# Designing a minibinder for a flavodoxin-like domain-containing protein

Target sequence: MKSLVIFYSLEGDTKFIAETISKELDGNITEIKPVKQIPTGGFRKYLWGGKQVMFKDKPDIEPINEDFSKYDLIILGTPVWASRFAPVFNTFLEKNKIENKKIALFCCHGGGKEGKTFVDFKEKLKGNDFVGEIAFEDPLKKDKEGSLLRAKQWIRAIKESL

Starting binder: SRRARFKKRLKELVKLLGIEKKFDEILEELEEELDKDPDFLDVFDKFYDFYMGLKKNGPSSSDSIPFPSNADFDEDSPEVRLYKILMKYLEEN

The predicted pose of the binder on its target:
């Protein structure tokens, strides 16, 4: 079984989980990189991030030259922004068709849980088999070791169920 | 009065956002919205309370971005109109 983790991370939480999963599966990993990142300092982060979600922005991203036909399992990872997935995924999903795959989803939130993050992914990615979802609360700041173990156990269970 | 409190809160908010030199322009646009929509002040107060709560807790290095309300906004909602006005002046600076 060949796997690919695709993720976006602003400050590293989602990257930590993505890297844990890819290492556990001995699979490939790809980061979605916006051409222009939102501000990370102070309150501008919260205002610009919320704006991108509210306005359904499609920020420019660096090209992703992946051949999705090579993979049986695709794992999508996002932080939760204003109860939804990060807007870079609006751009990614517009530019990249993913069909007839097994898909697992994860997100990182700050205490408000996943919101509509997974529901929105499932709506955008009809034609795929969604095999699991998991949420992590601030994994680098809150119980990093526990989050690592939860991610490993979760993806092992998914792999065994396939 | 509610209008006096609104002006005081707006002054604090634009200072927090680094656009205090644009206070008079922002005030004029937001007062037009208040005149058109009685619900707009409640939306502004919710936004103000949320961002002042974030200031109290300090900056965060989290990937996540919280938001004070449901993200199912249409283009004409007071939340979107408030953000359009503020973003206009943030983008200009």
């Amino acid at each position: 079984m060949k796997s690919l983790v695709i993720f976006y991370s602003l400050e590293g939480d989602t990257k930590f989980i993505a890297e844990t999963i890819s290492k556990e599966l001995d699979g490939n990993i790809t980061e979605i990189k916006p051409v222009k990142q939102i501000p990370t300092g102070g309150f501008r982060k919260y205002l610009w991030g919320g704006k991108q979600v509210m306005f359904k922005d499609k920020p420019d991203i660096e090209p992703i030259n992946e051949d999705f036909s090579k993979y049986d399992l695709i794992i999508l990872g996002t932080p939760v922004w204003a109860s939804r997935f990060a807007p870079v995924f609006n751009t990614f999903l517009e530019k990249n068709k993913i069909e007839n795959k097994k898909i697992a989803l994860f997100c990182c939130h700050g205490g408000g849980k996943e919101g509509k993050t997974f529901v929105d992914f499932k709506e955008k990615l009809k034609g795929n088999d969604f095999v699991g979802e998991i949420a992590f609360e601030d994994p680098l700041k809150k119980d990093k070791e526990g989050s690592l173990l939860r991610a490993k156990q979760w993806i092992r269970a998914i792999k065994e169920s396939l | 009065s509610r209008r006096a409190r609104f002006k005081k809160r707006l002054k604090e908010l634009v200072k927090l956002l680094g656009i205090e030199k644009k206070f008079d322009e922002i005030l004029e646009e937001l007062e037009e919205e208040l005149d058109k929509d009685p619900d707009f002040l409640d939306v502004f107060d919710k936004f103000y309370d949320f961002y002042m709560g974030l200031k109290k807790n300090g900056p965060s290095s989290s990937d996540s971005i919280p938001f004070p309300s449901n993200a199912d906004f249409d283009e004409d909602s007071p939340e979107v109109r408030l953000y359009k006005i503020l973003m206009k002046y943030l983008e200009e600076n």

All structures and outcomes here are computed predictions rather than measurements.

## Around target F43 and R84

Q: The template, meaning the best binder so far, rests L16 (helix 1) on target F43 and A71 (loop) on target R84. Do the mutations L16D and A71L raise, lower or preserve predicted binding?

A: They preserve it, and the template stays. Both positions lose contact, but binder L17, F47 and Y51 now reach target F43, perhaps compensating.

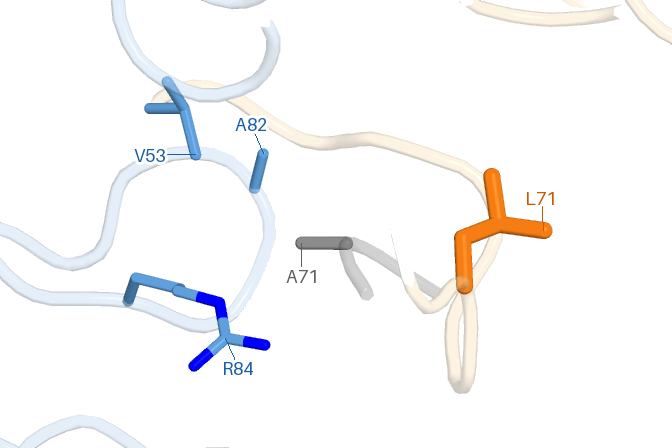
A71L near target V53, A82 and R84, with the old side chain gray, the new orange and target residues blue. These views use one predicted model apiece and draw its polar contacts as dashes; only those that persist from model to model count as bonds in the text.

Q: Binder loop residues P59 and S69 make no steady contact. Are P59L and S69G expected to enhance or reduce affinity?

A: Expected to enhance it, so this candidate becomes the template. L59 settles against target G42, F43 and Y46, while G69 stays free. Leucine covering aromatic surface is the likelier cause.

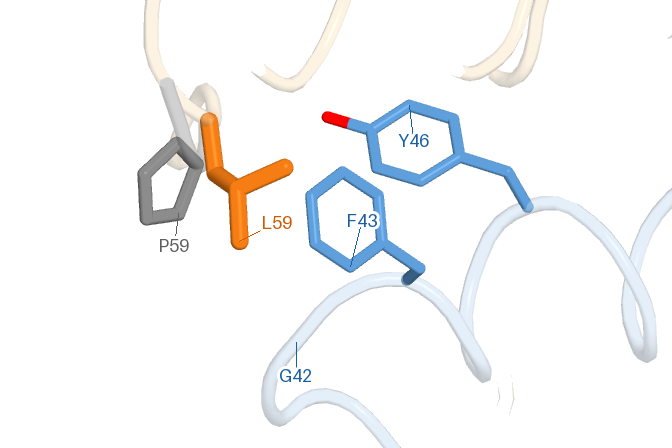
P59L with target G42, F43 and Y46.

Q: Binder L30 (helix 2) is off the interface, and F73 (loop) contacts target M54. Is L30M with F73G a predicted improvement or regression?

A: An improvement, and both mutations carry forward. Neither new residue holds the target, so the contacts leave the gain unexplained.

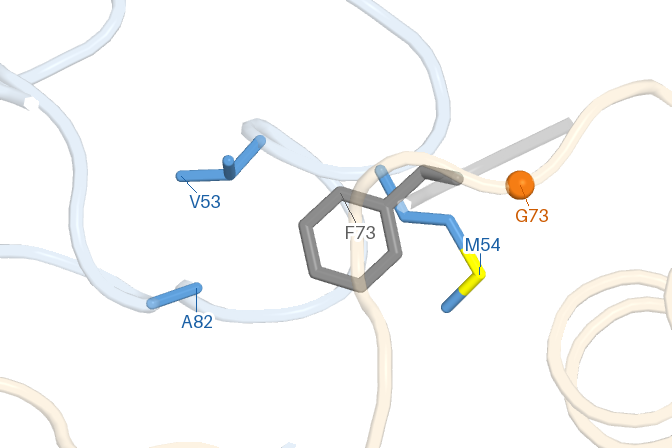
F73G near target V53, M54 and A82.

Q: Binder R2 (helix 1) makes no contact, and A71 grazes target V53, M54 and A82. Make a call on R2E with A71G: keep, cut or indifferent?

A: Cut; predicted binding worsens. E2 stays free and G71 only brushes the target, offering no clear cause.

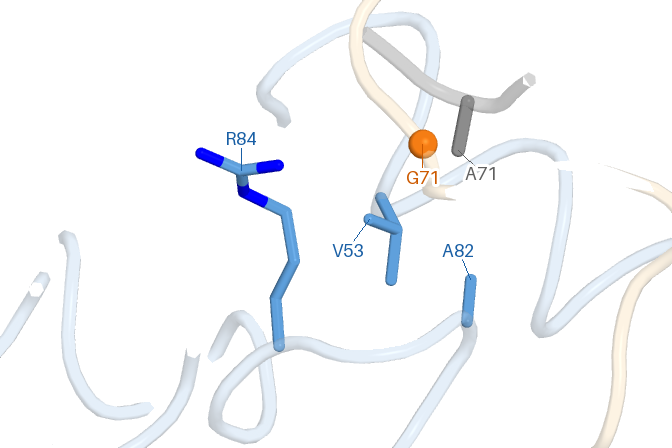
A71G near target V53, A82 and R84.

Q: Binder D72 (loop) forms salt bridges with target R84 and K116, while E92 (helix 4) skims target K36 and W48. Is predicted binding weaker or stronger with D72Y and E92D?

A: Neither, so the template stands. D92 loses touch, and Y72 lies against target K56 and R84, where packing may offset the lost charge pairs.

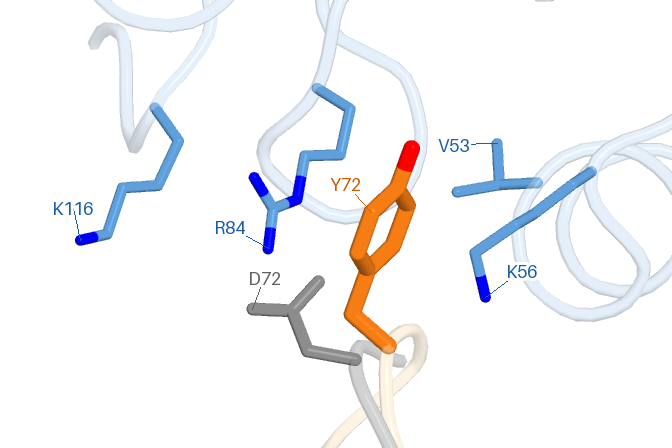
D72Y with target V53, K56, R84 and K116.

Q: Binder L54 (helix 3) sits against target F43 and Y46. Does L54V, together with D72Y at those salt bridges, raise, lower or preserve predicted binding?

A: It lowers it. Y72 meets target S83, R84 and K116. V54 keeps both partners, but binder K55 and L59 lose target F43. Since D72Y was tolerated before, the shorter valine is the main suspect.

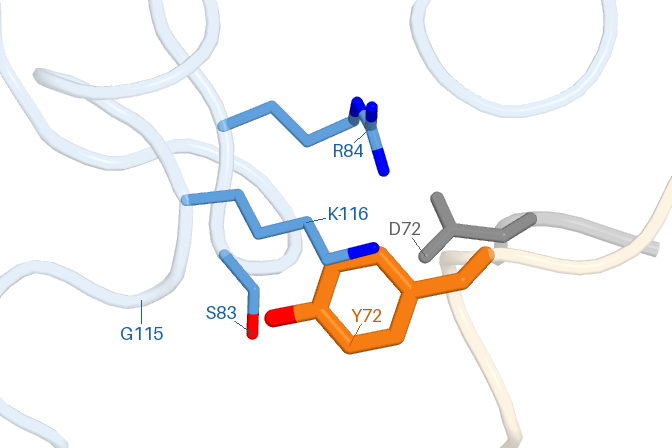
D72Y with target S83, R84, G115 and K116.

## The central loop and flanking helices

Q: Binder L17 (helix 1) grazes target F43, R44 and L47, while D63 (loop) hydrogen-bonds throughout target S9–T14. Are L17Q and D63F expected to enhance or reduce affinity?

A: Expected to reduce it sharply, and no reliable bound arrangement emerges. That target loop resembles a flavodoxin phosphate-binding site, where backbone NH groups welcome an anion. A phenyl ring cannot replace those bonds, though L17Q may also contribute.

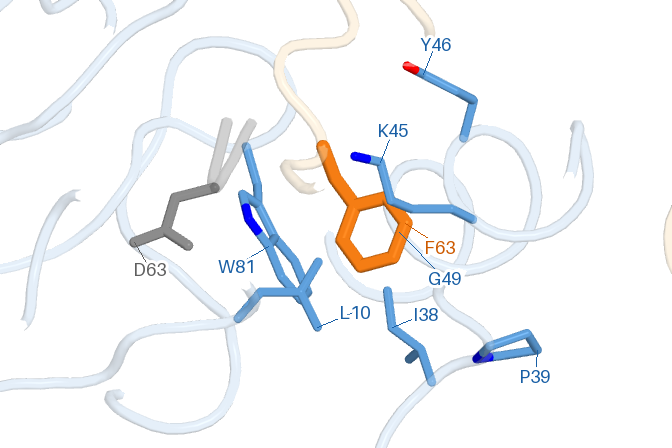
D63F laid onto the earlier design's pose, with target L10, K45, Y46 and W81.

Q: Binder L59 covers target G42, F43 and Y46; F67 (loop), target G50, M54 and A82; and Y83 (helix 4), target L47, K51, M54 and F55. Do L59V, F67L and Y83L make a predicted improvement or regression?

A: A large regression. V59 and L67 keep their partners, but L83 loses target L47 and K51. The smaller side chains probably fill this surface less fully.

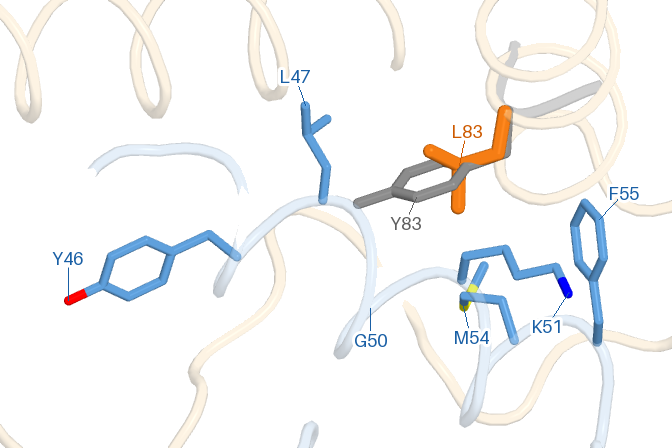
Y83L with target L47, K51, M54 and F55.

Q: Binder S61 (loop) skims target E11, D13 and K141, and E91 (helix 4) skims target R44. Keep, cut or indifferent on S61D with E91L?

A: Indifferent; predicted binding is flat, and the template stays. L91 reaches target W48 while D61 remains peripheral, so an extra contact need not bring a gain.

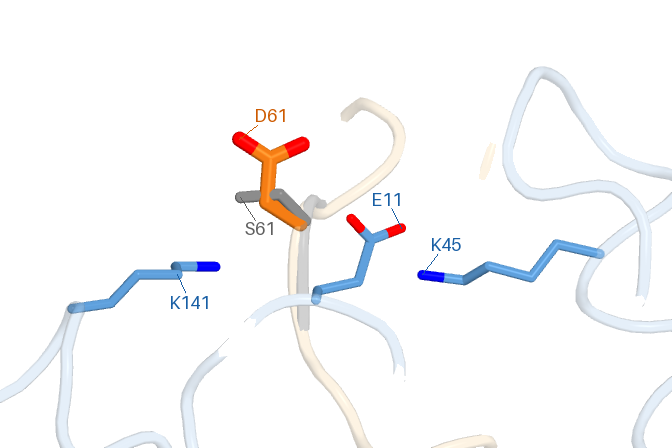
S61D near target E11, K45 and K141.

Q: Binder L54 contacts target F43 and Y46, and A71 brushes target V53, M54 and A82. Is predicted binding weaker or stronger with L54M and A71S?

A: Weaker. M54 on the binder keeps both partners, and S71 hydrogen-bonds to the target A82 backbone. Binder F50 loses target Y46, hinting that methionine unsettles nearby packing.

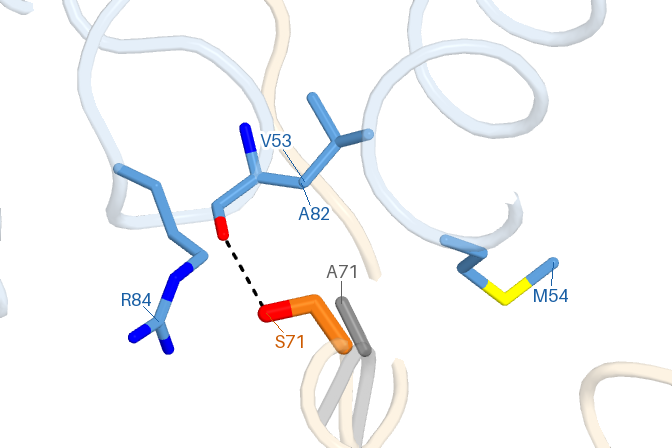
A71S with target V53, M54, A82 and R84.

## Along the target's F43–F55 helix

Q: Binder A71 makes only glancing contact, G73 none, and L90 (helix 4) leans on target L47. Do A71G, G73F and L90A raise, lower or preserve predicted binding?

A: They raise it, giving a new template. G71 stays marginal, F73 regains target M54, and A90 recedes as binder L86 and E91 engage target L47 and W48. Helix 4 may seat better, but no mutation is isolated, and earlier candidates with G71 or without F73 went the opposite way.

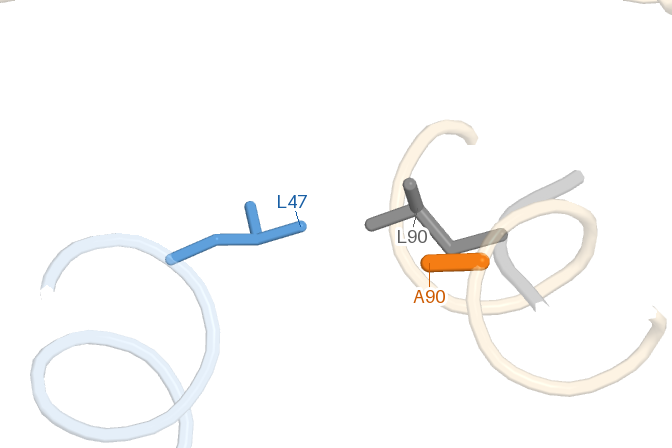
L90A beside target L47.

Q: Binder K55 (helix 3) lies on target F43, and A90 grazes target R44, L47 and W48. Are K55L and A90S expected to enhance or reduce affinity?

A: Expected to reduce it greatly. L55 keeps target F43, but binder L16 and L54 lose it, and Y51 loses its hydrogen bond to target L47. Shifted packing, or polar S90 beside greasy residues, could be responsible.

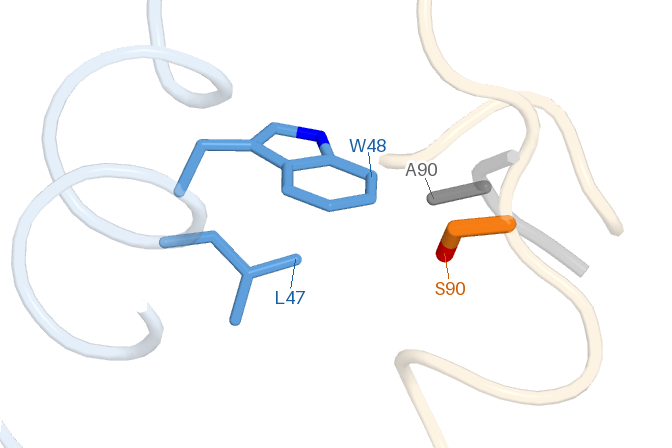
A90S near target L47 and W48.

Q: Binder L16 contacts target F43, F67 covers target G50, M54 and A82, and G71 is peripheral. Do L16V, F67L and G71A make a predicted improvement or regression?

A: A large regression. V16 and L67 keep their partners, while A71 makes no steady contact. F67L has now featured in two steep drops, suggesting that the ring matters.

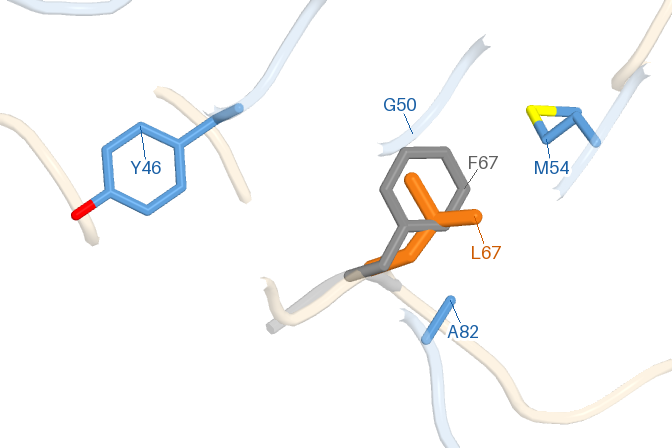
F67L with target Y46, G50, M54 and A82.

Q: Binder L54 and K55 share target F43, L54 also meets target Y46, and E79 (helix 4) skims target M54. Keep, cut or indifferent on L54V, K55L and E79Y?

A: Cut; predicted binding worsens. Y79 gains target M54 and L55 adds target G42, but V54 and L59 both lose target F43. Disturbing this cluster probably outweighs the additions.

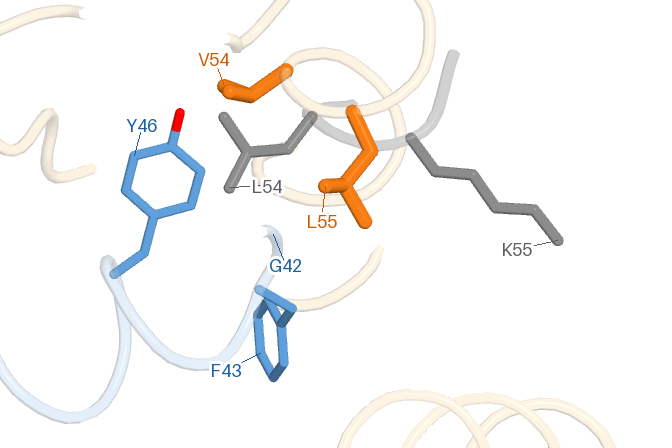
K55L and L54V with target G42, F43 and Y46.

## The binder loop from L59 to N70

Q: Binder L16 rests on target F43, D63 bonds into target S9–T14, and P66 (loop) rests on target Y46. Is predicted binding weaker or stronger with L16E, D63E and P66E?

A: Much weaker. E16 still meets target F43, and E63 keeps most hydrogen bonds but loses those to target D13. E66 leaves target Y46 for the G110 backbone. A longer anchor, lost proline rigidity and charge against an aromatic ring could each hurt.

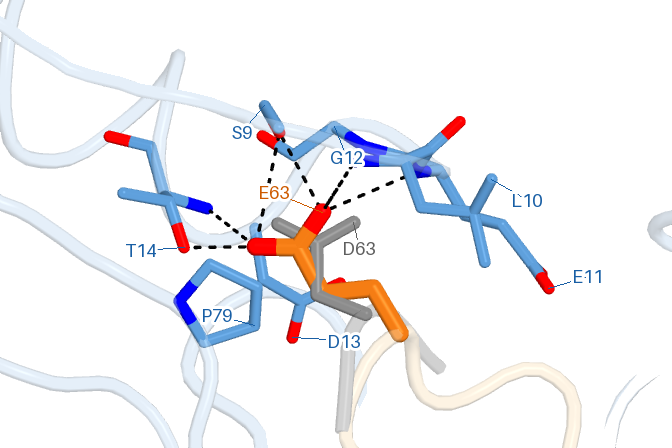
D63E with target S9–T14 and P79.

Q: Binder L54 and L59 both contact target F43 and Y46, while S61 skims target K141 and other charged residues. Do L54I, L59Y and S61D raise, lower or preserve predicted binding?

A: They lower it, although D61 forms a salt bridge with target K141. I54 keeps its partners, but Y59 loses target Y46. With S61D tolerated earlier, the leucine replacements look more responsible.

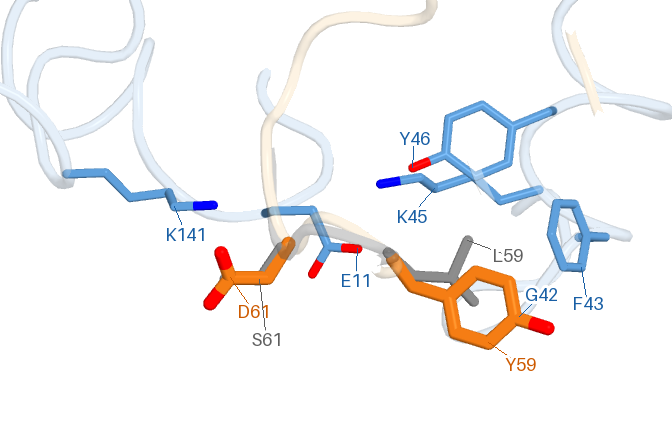
L59Y and S61D with target G42, F43, Y46 and K141.

Q: Binder S64 touches target H109 and hydrogen-bonds to the target G110 backbone, while N70 grazes target A82–R84 and K116. Are S64F and N70W expected to enhance or reduce affinity?

A: Expected to reduce it sharply. F64 meets target H109 and G110 without the hydrogen bond, and W70 meets target S83 and K116. The bulk may also strain the loop beside D63.

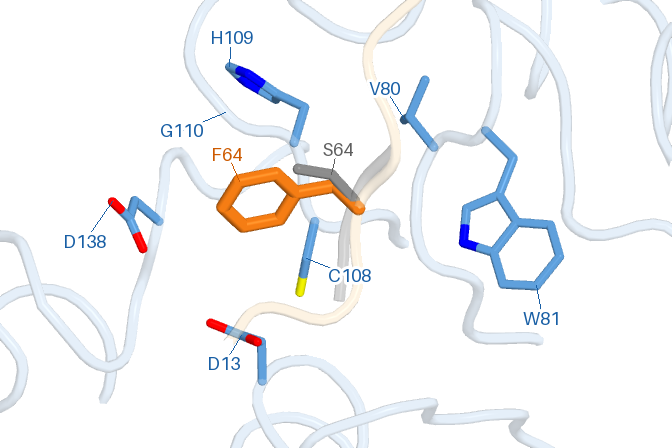
S64F with target W81, H109, G110 and D138.

Q: Binder L59 covers target G42, F43 and Y46, and S62 hydrogen-bonds to target K45 and D138. Is L59A with S62A a predicted improvement or regression?

A: A regression. A59 no longer reaches target Y46, and A62 retains only the backbone bond to target K45. Either loss could account for it.

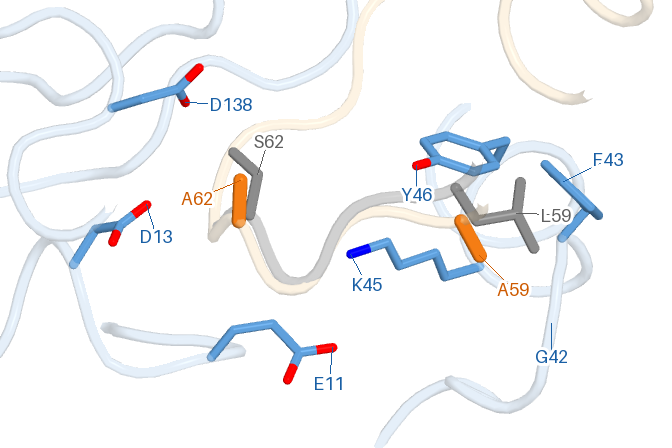
S62A and L59A with target F43, K45, Y46 and D138.

## What this target wants

The best design carries L30M, P59L, S69G, A71G and L90A, and is predicted to bind far better than the start.

Final binder: SRRARFKKRLKELVKLLGIEKKFDEILEEMEEELDKDPDFLDVFDKFYDFYMGLKKNGLSSSDSIPFPGNGDFDEDSPEVRLYKILMKYAEEN

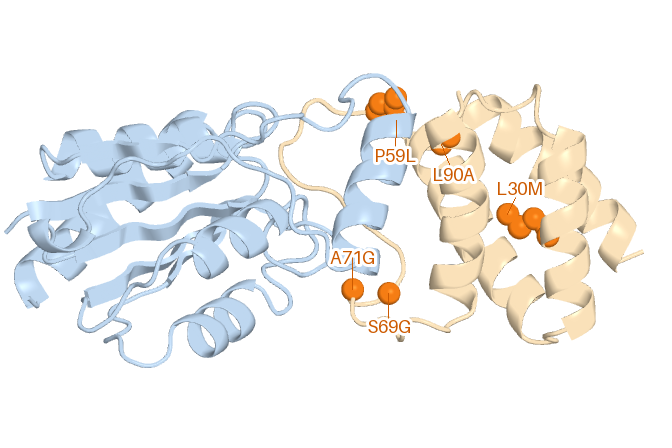
The final complex, with the target pale blue, the binder pale orange and changed side chains as orange spheres.

Mutations came in groups, so individual preferences are inferred. The predictions favor a binder loop with aspartate at 63 anchored in target S9–T14, flanked by small hydrogen-bonding serines at 62 and 64. Binder I65 and P66, next along, lie against target Y46.

On the target's F43–F55 helix, they favor leucines at binder 54 and 59 and lysine at 55 around target F43, with aromatic F67 and Y83 over target M54. Binder M87 covers target L47, W48 and K51, and alanine suffices at 90. Binder positions 61, 72 and 91 appear more tolerant.

The predictions argue against altering D63, putting bulk at 64, shrinking the rings at 67 and 83, or disturbing the cluster around target F43 to gain peripheral contacts.